# Substitutions in a minibinder against a Eubacteriales phage protein

The target is a phage protein from Eubacteriales, possibly a single domain of it.

Target sequence: MSQFNFTVSYLDANGQKHDQEIYLDSQDYKRHYEQNYSTLMQNYPPDQAEKHILATKKHYIEETLAHQFGSHTALEYDVAEMIDTLDRDIKGAL

Starting binder sequence: SALTSAEISAAAFDLMWAYLDGDEAAAEDLERLRRDNPDRISEGQAEALLDLIENNFLRSIRYRSSSRRFRAILEEFLALLRRVRRRRQ

Computed backbone of the complex, before any changes:
């Protein structure tokens, strides 16, 4: 329910392309950006705060991928789709 | 004419992410933002921005693998924010 799988593609050290499933937990994702939410909303105009929240969401996903594949691995993925999927789950739980 | 504390704070946060997203000029823009606005960030904004950077950006392996120049520039910006925060004492 809180874990969602996504497919990412990467090239290995020999230049061979691989597809791999990854899992993101929507509650870990929510916890990550919630830590910043009140600070951003209290200190920035609403449009800027939402821009920064989106950046934090993207950052969580990309850090998770960098931890799994290394920060210099060329990855192919759809971060907007991942955010959309995780956000739908969070909204459904409320 | 002059940027508000909130505008400076938002610009700084935007430039840090822009650098990680590949905008090499963002590092120099962040350094300029610090130099041009040494007394324009409020204590509340400095505290808020430090919290955001320390909890998110500094923990990033993407930041830790960034250039030494960018890390030095960011450290100087953090030193400014910490100085501003200390004014509350």
């Amino acid at each position: 329910m809180s874990q969602f799988n996504f497919t990412v593609s990467y090239l290995d050290a020999n230049g061979q392309k691989h597809d791999q499933e990854i899992y993101l937990d929507s509650q870990d994702y929510k916890r990550h950006y919630e830590q910043n939410y009140s600070t951003l909303m209290q200190n920035y105009p609403p449009d800027q705060a939402e821009k920064h929240i989106l950046a934090t969401k993207k950052h969580y996903i990309e850090e998770t991928l960098a931890h799994q594949f290394g920060s210099h691995t060329a990855l192919e993925y759809d971060v907007a789709e991942m955010i959309d999927t995780l956000d739908r789950d969070i909204k459904g739980a409320l | 004419s002059a940027l508000t504390s909130a505008e400076i704070s938002a610009a700084a946060f935007d430039l840090m992410w822009a650098y990680l997203d590949g905008d090499e000029a963002a590092a120099e823009d962040l350094e300029r933002l610090r130099r041009d606005n040494p007394d324009r960030i409020s204590e509340g904004q400095a505290e808020a921005l430090l919290d955001l950077i320390e909890n998110n950006f500094l923990r990033s392996i993407r930041y830790r693998s960034s250039s030494r120049r960018f890390r030095a520039i960011l450290e100087e910006f953090l030193a400014l924010l910490r100085r501003v925060r200390r004014r509350r004492q």

All structures and binding outcomes described here are computed, not measured.

Candidate 1. When A48V is applied, contact with the target is predicted to weaken. Binder Ala48, in helix 3, rests against target Asn43, and with valine the complex cannot be modelled reliably. A branched side chain may fit poorly at this close approach. The starting design remains the incumbent, the best so far and the basis for the next candidate.

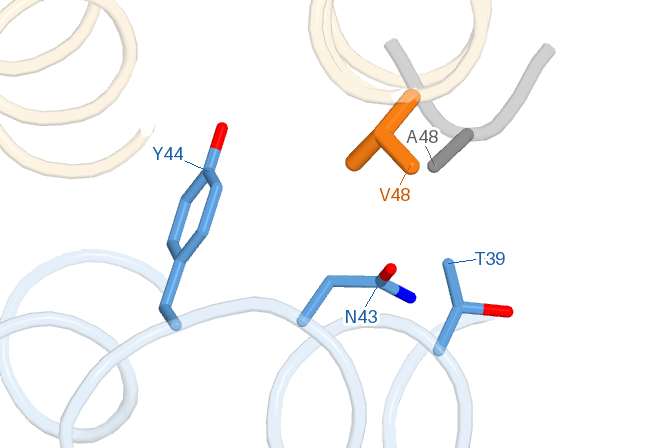
A48V near target Thr39, Asn43 and Tyr44, with the old side chain gray, the new one orange and target residues blue. In every panel, a dashed line is a polar contact in that particular model; some don't hold up in repeat predictions, and the text doesn't count them.

Candidate 2. In terms of predicted binding, R59Y with I61V is neither a gain nor a loss. Binder loop residue 59 gives up a marginal contact with target Glu63. In helix 4, the shorter Val61 keeps the backbone hydrogen bond to Glu63 but no longer reaches target His67. Small gains elsewhere may offset the losses, and neither substitution is kept.

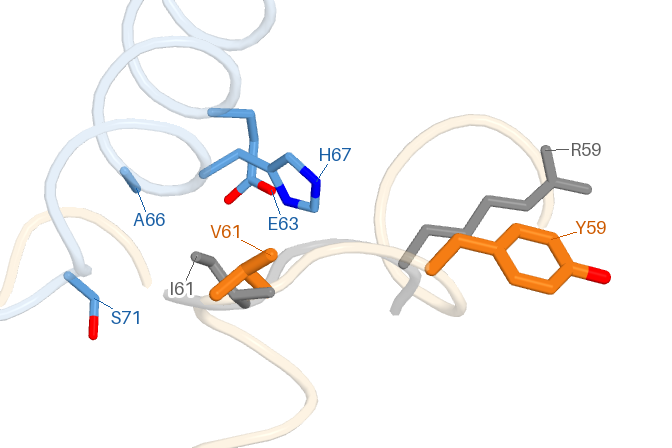
R59Y and I61V with target Glu63, Ala66, His67 and Ser71.

Candidate 3. Q45W with S65N is predicted to underperform the incumbent by a wide margin. Binder Gln45, in helix 3, hydrogen-bonds to the backbone of target Asn43, while Ser65, in helix 4, only grazes target Ser71 and His72. No dependable binding geometry emerges for the pair. Tryptophan may be too bulky to replace the glutamine, but its effect cannot be separated from that of S65N. Both are discarded.

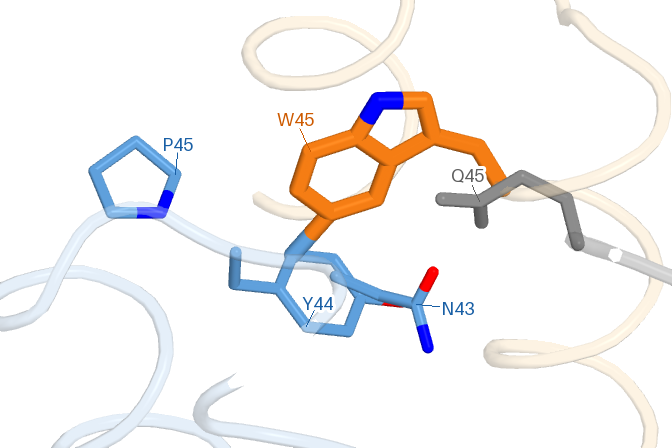
Q45W beside target Asn43, Tyr44 and Pro45.

Candidate 4. After A6V and G44K, the modelled interface is plausibly more stable. In binder helix 1, Ala6 hardly reaches the target, whereas the larger Val6 lies against target Pro45, a suitable nonpolar partner. In helix 3, Lys44 only brushes target Gln42 and Asn43. The added packing may explain the gain, though neither substitution is tested alone. This candidate becomes the incumbent.

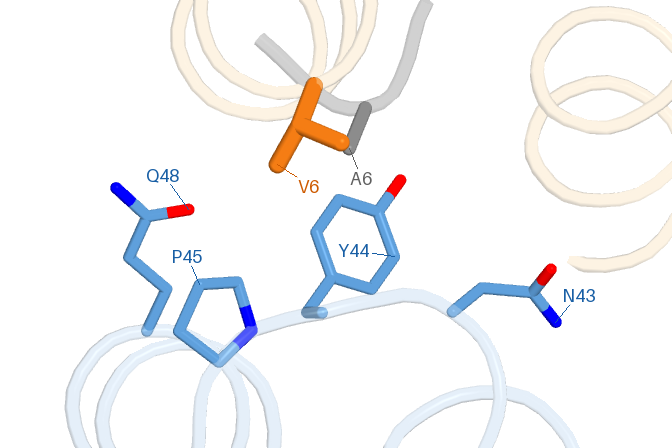
A6V among target Asn43, Tyr44, Pro45 and Gln48.

Candidate 5. Introducing S9I sharply lowers the binder's predicted affinity. Binder Ser9, in helix 1, both touches and hydrogen-bonds to target Tyr44. Isoleucine has no hydroxyl and needs more room, which probably explains why the binder can no longer be placed with confidence. Serine stays.

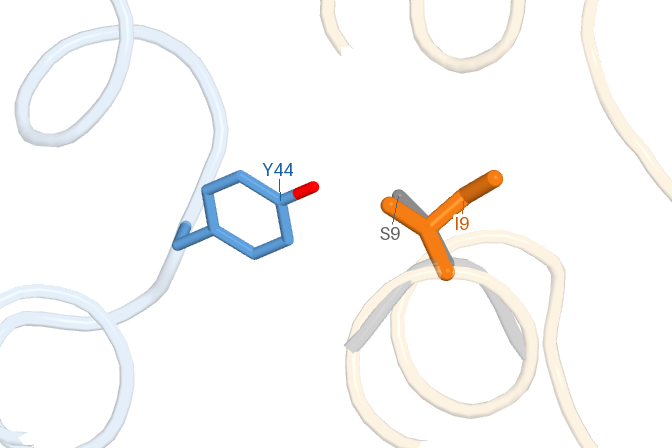
S9I beside target Tyr44, with the variant laid onto the earlier design's pose.

Candidate 6. When I61P is applied, binding is expected to weaken greatly. Binder residue 61 hydrogen-bonds to target Glu63 through its backbone. Proline lacks an amide hydrogen and restricts the chain, so it probably disrupts an interaction that valine preserves in candidate 2. The resulting placement is uncertain, and Ile61 stays.

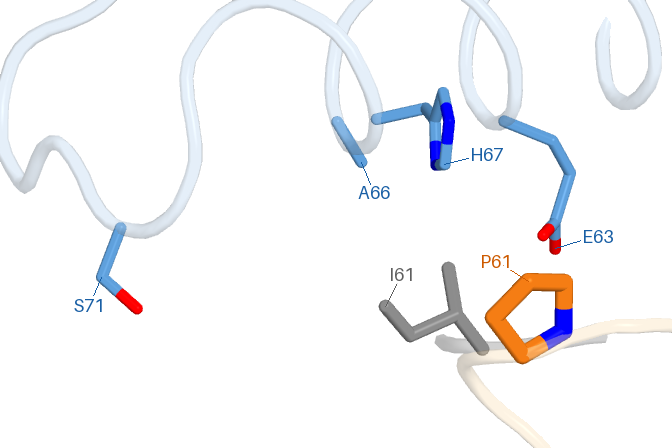
I61P near target Glu63, Ala66, His67 and Ser71.

Candidate 7. For predicted binding, N56F with S65L is a large step backward. In the incumbent, binder Asn56 in helix 3 hydrogen-bonds to target Asn36, and binder Ser65 to target Ser71. Neither greasy replacement can form such a side-chain bond, and no reliable complex results. Either or both could be responsible, and the pair is dropped.

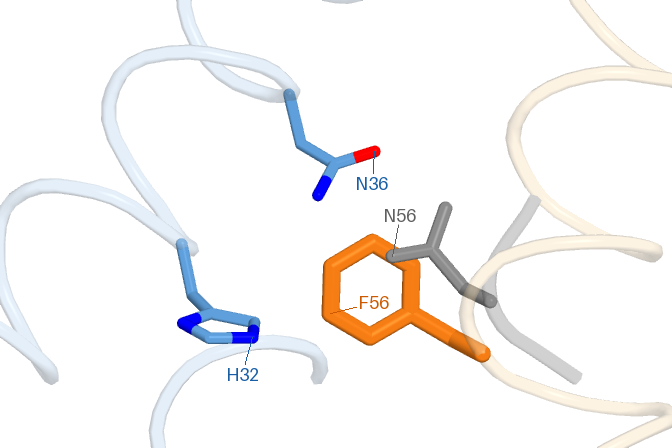
N56F beside target His32 and Asn36.

Candidate 8. Set against the incumbent, I61P with S65R is predicted to fare far worse. The binder positions that bond to target Glu63 and Ser71 are both altered, and the binding geometry is again unresolved. Since proline alone produces a large loss, this says little about arginine at 65, except that it offers no rescue. Neither is retained.

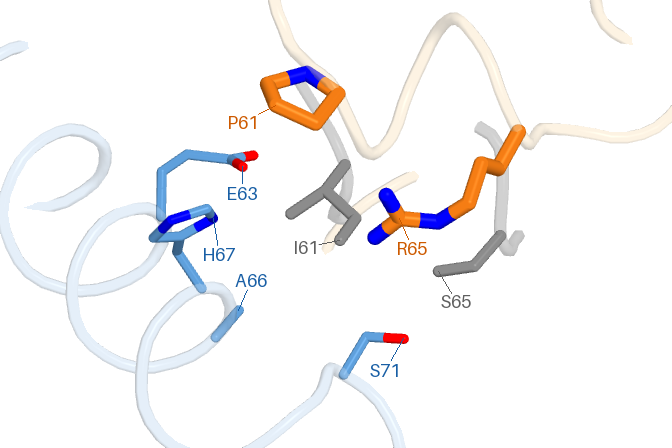
I61P and S65R with target Glu63, Ala66, His67 and Ser71.

Candidate 9. The computed interface after D51N is plausibly as stable as before. Binder Asp51, in helix 3, just skims target Thr39, and asparagine makes no consistent contact. The charge here appears to matter little, and the incumbent stands.

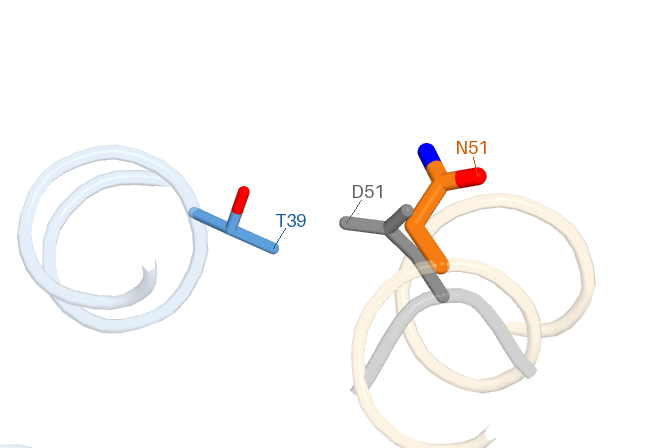
D51N near target Thr39.

Candidate 10. Introducing W17F raises the predicted affinity. In binder helix 1, tryptophan lies against target Ala55 and His59, while phenylalanine retains the His59 contact. Elsewhere, binder Asp51 and Asn56 gain hydrogen bonds to target Thr39 and His32 respectively, and binder Ile61 meets target Ala66. The smaller ring may let the neighboring helices settle more closely. W17F is carried forward.

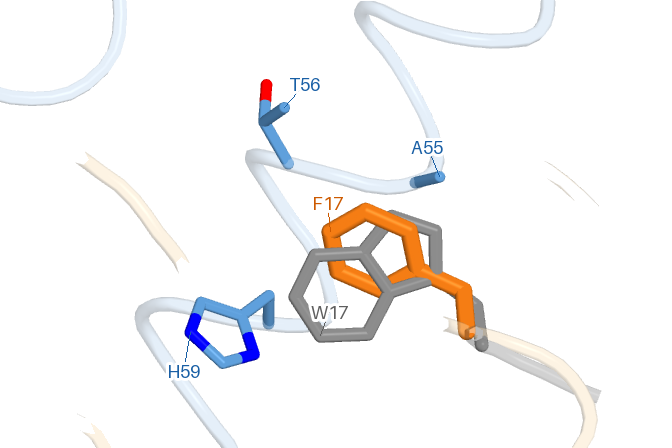
W17F against target Ala55, Thr56 and His59.

Candidate 11. With A10S, contact with the target is predicted to strengthen. Binder Ala10, in helix 1, sits against target Tyr44 and Gln48. Serine keeps the tyrosine contact and adds hydrogen bonds to target Gln48 and His52. A hydroxyl seems to satisfy these polar neighbors at little cost in space. This candidate is the new incumbent.

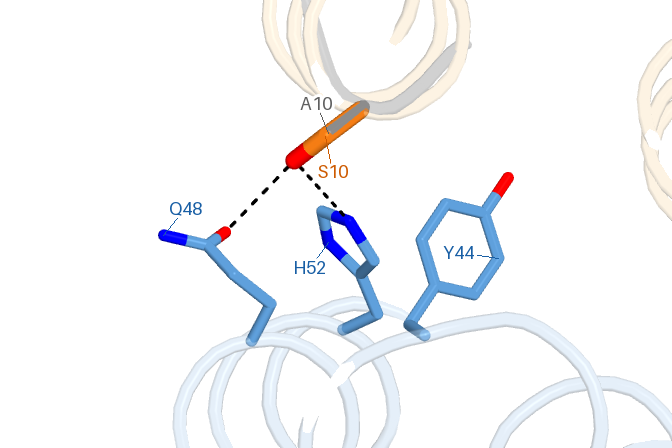
A10S among target Tyr44, Gln48 and His52.

Candidate 12. In terms of computed binding, I61V alone is level with the incumbent. Binder Val61, like isoleucine, makes the backbone bond to target Glu63 and rests on target Ala66 and His67. The extra carbon of isoleucine appears dispensable, but with nothing gained, Ile61 remains.

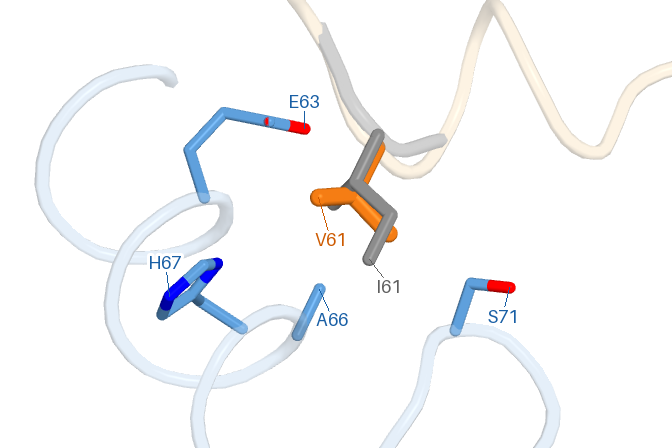
I61V against target Glu63, Ala66, His67 and Ser71.

Candidate 13. R62H is predicted to underperform the incumbent. Binder Arg62, in helix 4, forms salt bridges with target Glu62 and Glu63 and a hydrogen bond to target His59. Histidine, shorter and mostly uncharged, still touches both glutamates and hydrogen-bonds to Glu63, but loses the salt bridges and the His59 bond. Binder Ser65 also lets go of target Ser71. This acidic patch seems to favor a long, positive side chain, and arginine stays.

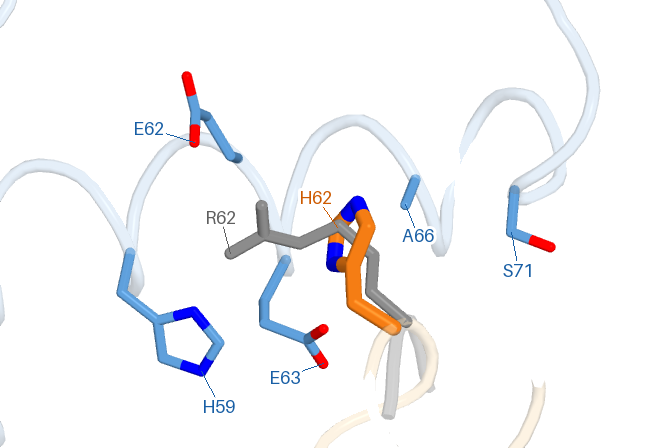
R62H near target His59, Glu62, Glu63, Ala66 and Ser71.

Candidate 14. After D51F, the modelled interface is plausibly no more or less stable. Binder Asp51 now hydrogen-bonds to target Thr39, and phenylalanine trades that bond for packing against the same residue. Together with D51N, this suggests a tolerant position. The incumbent is unchanged.

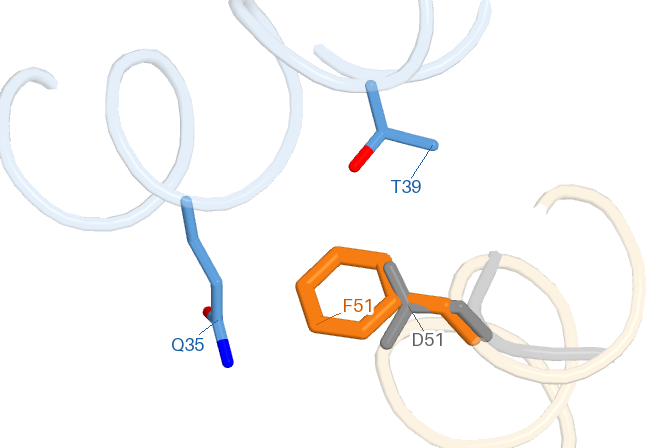
D51F beside target Gln35 and Thr39.

Candidate 15. Introducing E31D and L58G increases the predicted affinity. Neither binder position, 31 in helix 2 or 58 in a loop, holds a lasting contact with the target before or after. However, binder Asn55 gains a hydrogen bond to the backbone of target Gln35, and binder Asn56 and Phe57 gain packing on target Thr56 and His59 respectively. Glycine might let the end of helix 3 adjust, but the cause is uncertain with two substitutions. Both enter the incumbent.

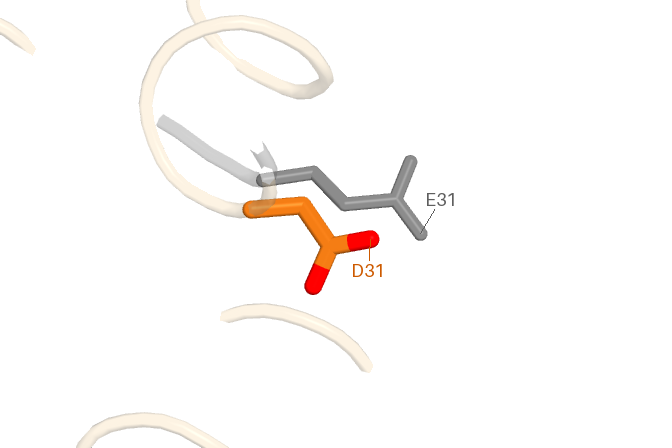
E31D, with no target residue close enough to be drawn.

Candidate 16. When N56D is applied, the hold on the target is expected to weaken. Like asparagine, aspartate at binder position 56 hydrogen-bonds to target His32, Asn36 and His59, the last through its backbone. Yet it loses contact with target Thr56, as do binder Phe13 and Phe17, and binder Asp51 loses its bond to target Thr39. A charge may be harder to accommodate here than a neutral amide. Asparagine is retained.

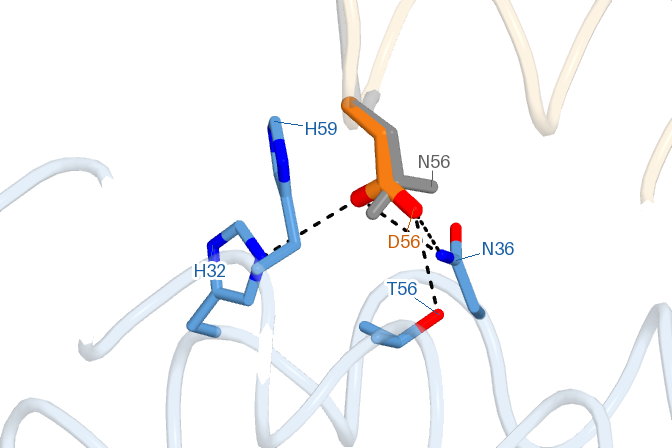
N56D among target His32, Asn36, Thr56 and His59.

Candidate 17. In predicted binding, S10F with A48Q is a major step backward. Binder Phe10 lies against target Gln48, Lys51 and His52 but gives up serine's side-chain hydrogen bonds and its contact with target Tyr44. Binder Gln48 reaches target Thr39 and hydrogen-bonds to target Asn43. Meanwhile, binder Ser9, Asp14 and Lys44 lose bonds to target Tyr44, His52 and Gln42 respectively. Added bulk at either site may push the surfaces apart, and both substitutions are dropped.

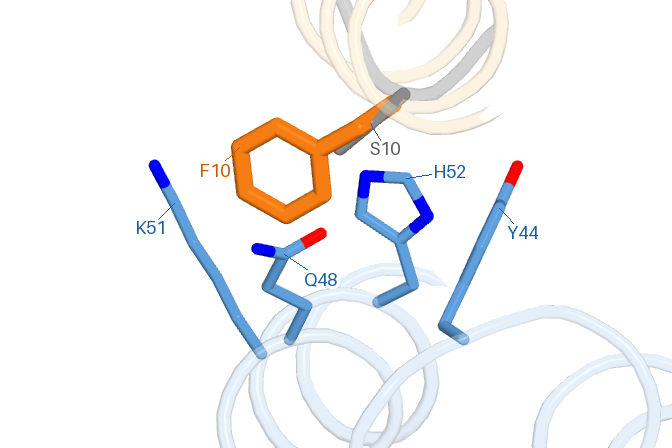
S10F among target Tyr44, Gln48, Lys51 and His52.

The best design overall is candidate 15, which carries A6V, A10S, W17F, E31D, G44K and L58G. It is predicted to bind far better than the starting design, and its interface is modelled with confidence.

Final binder sequence: SALTSVEISSAAFDLMFAYLDGDEAAAEDLDRLRRDNPDRISEKQAEALLDLIENNFGRSIRYRSSSRRFRAILEEFLALLRRVRRRRQ

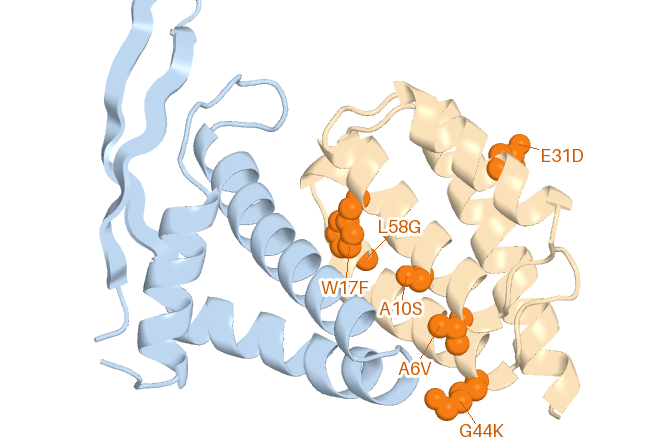
The final complex, with the target pale blue, the binder pale orange and side chains that differ from the start as orange spheres.

Along binder helix 1, the predictions favor small hydroxyl side chains at 9 and 10, facing target Tyr44, Gln48 and His52. At 17 they prefer phenylalanine to tryptophan against target Ala55, Thr56 and His59. Valine at 6 covers target Pro45, though its benefit is seen only alongside Lys44. Binder Phe13 on target His52 and Thr56, and the salt bridges from binder Asp14 and Asp21 to target Lys51 and Lys58, also carry the interface but are untested by substitution.

In helix 3, the favored arrangement has glutamine at 45 and alanine at 48 beside target Asn43, with the untested Leu52 against target Leu40 and Tyr44. Position 56 suits a neutral amide that bonds to target His32 and Asn36, while 51 is permissive. In helix 4, the predictions favor isoleucine or valine at 61, with its backbone free to bond to target Glu63, and arginine at 62 for the target's glutamate pair.

The predictions argue against isoleucine at 9, valine at 48, aspartate at 56, proline at 61 and histidine at 62. Larger side chains at 10, 45, 56 and 65 also warrant caution, although that evidence comes only from paired substitutions.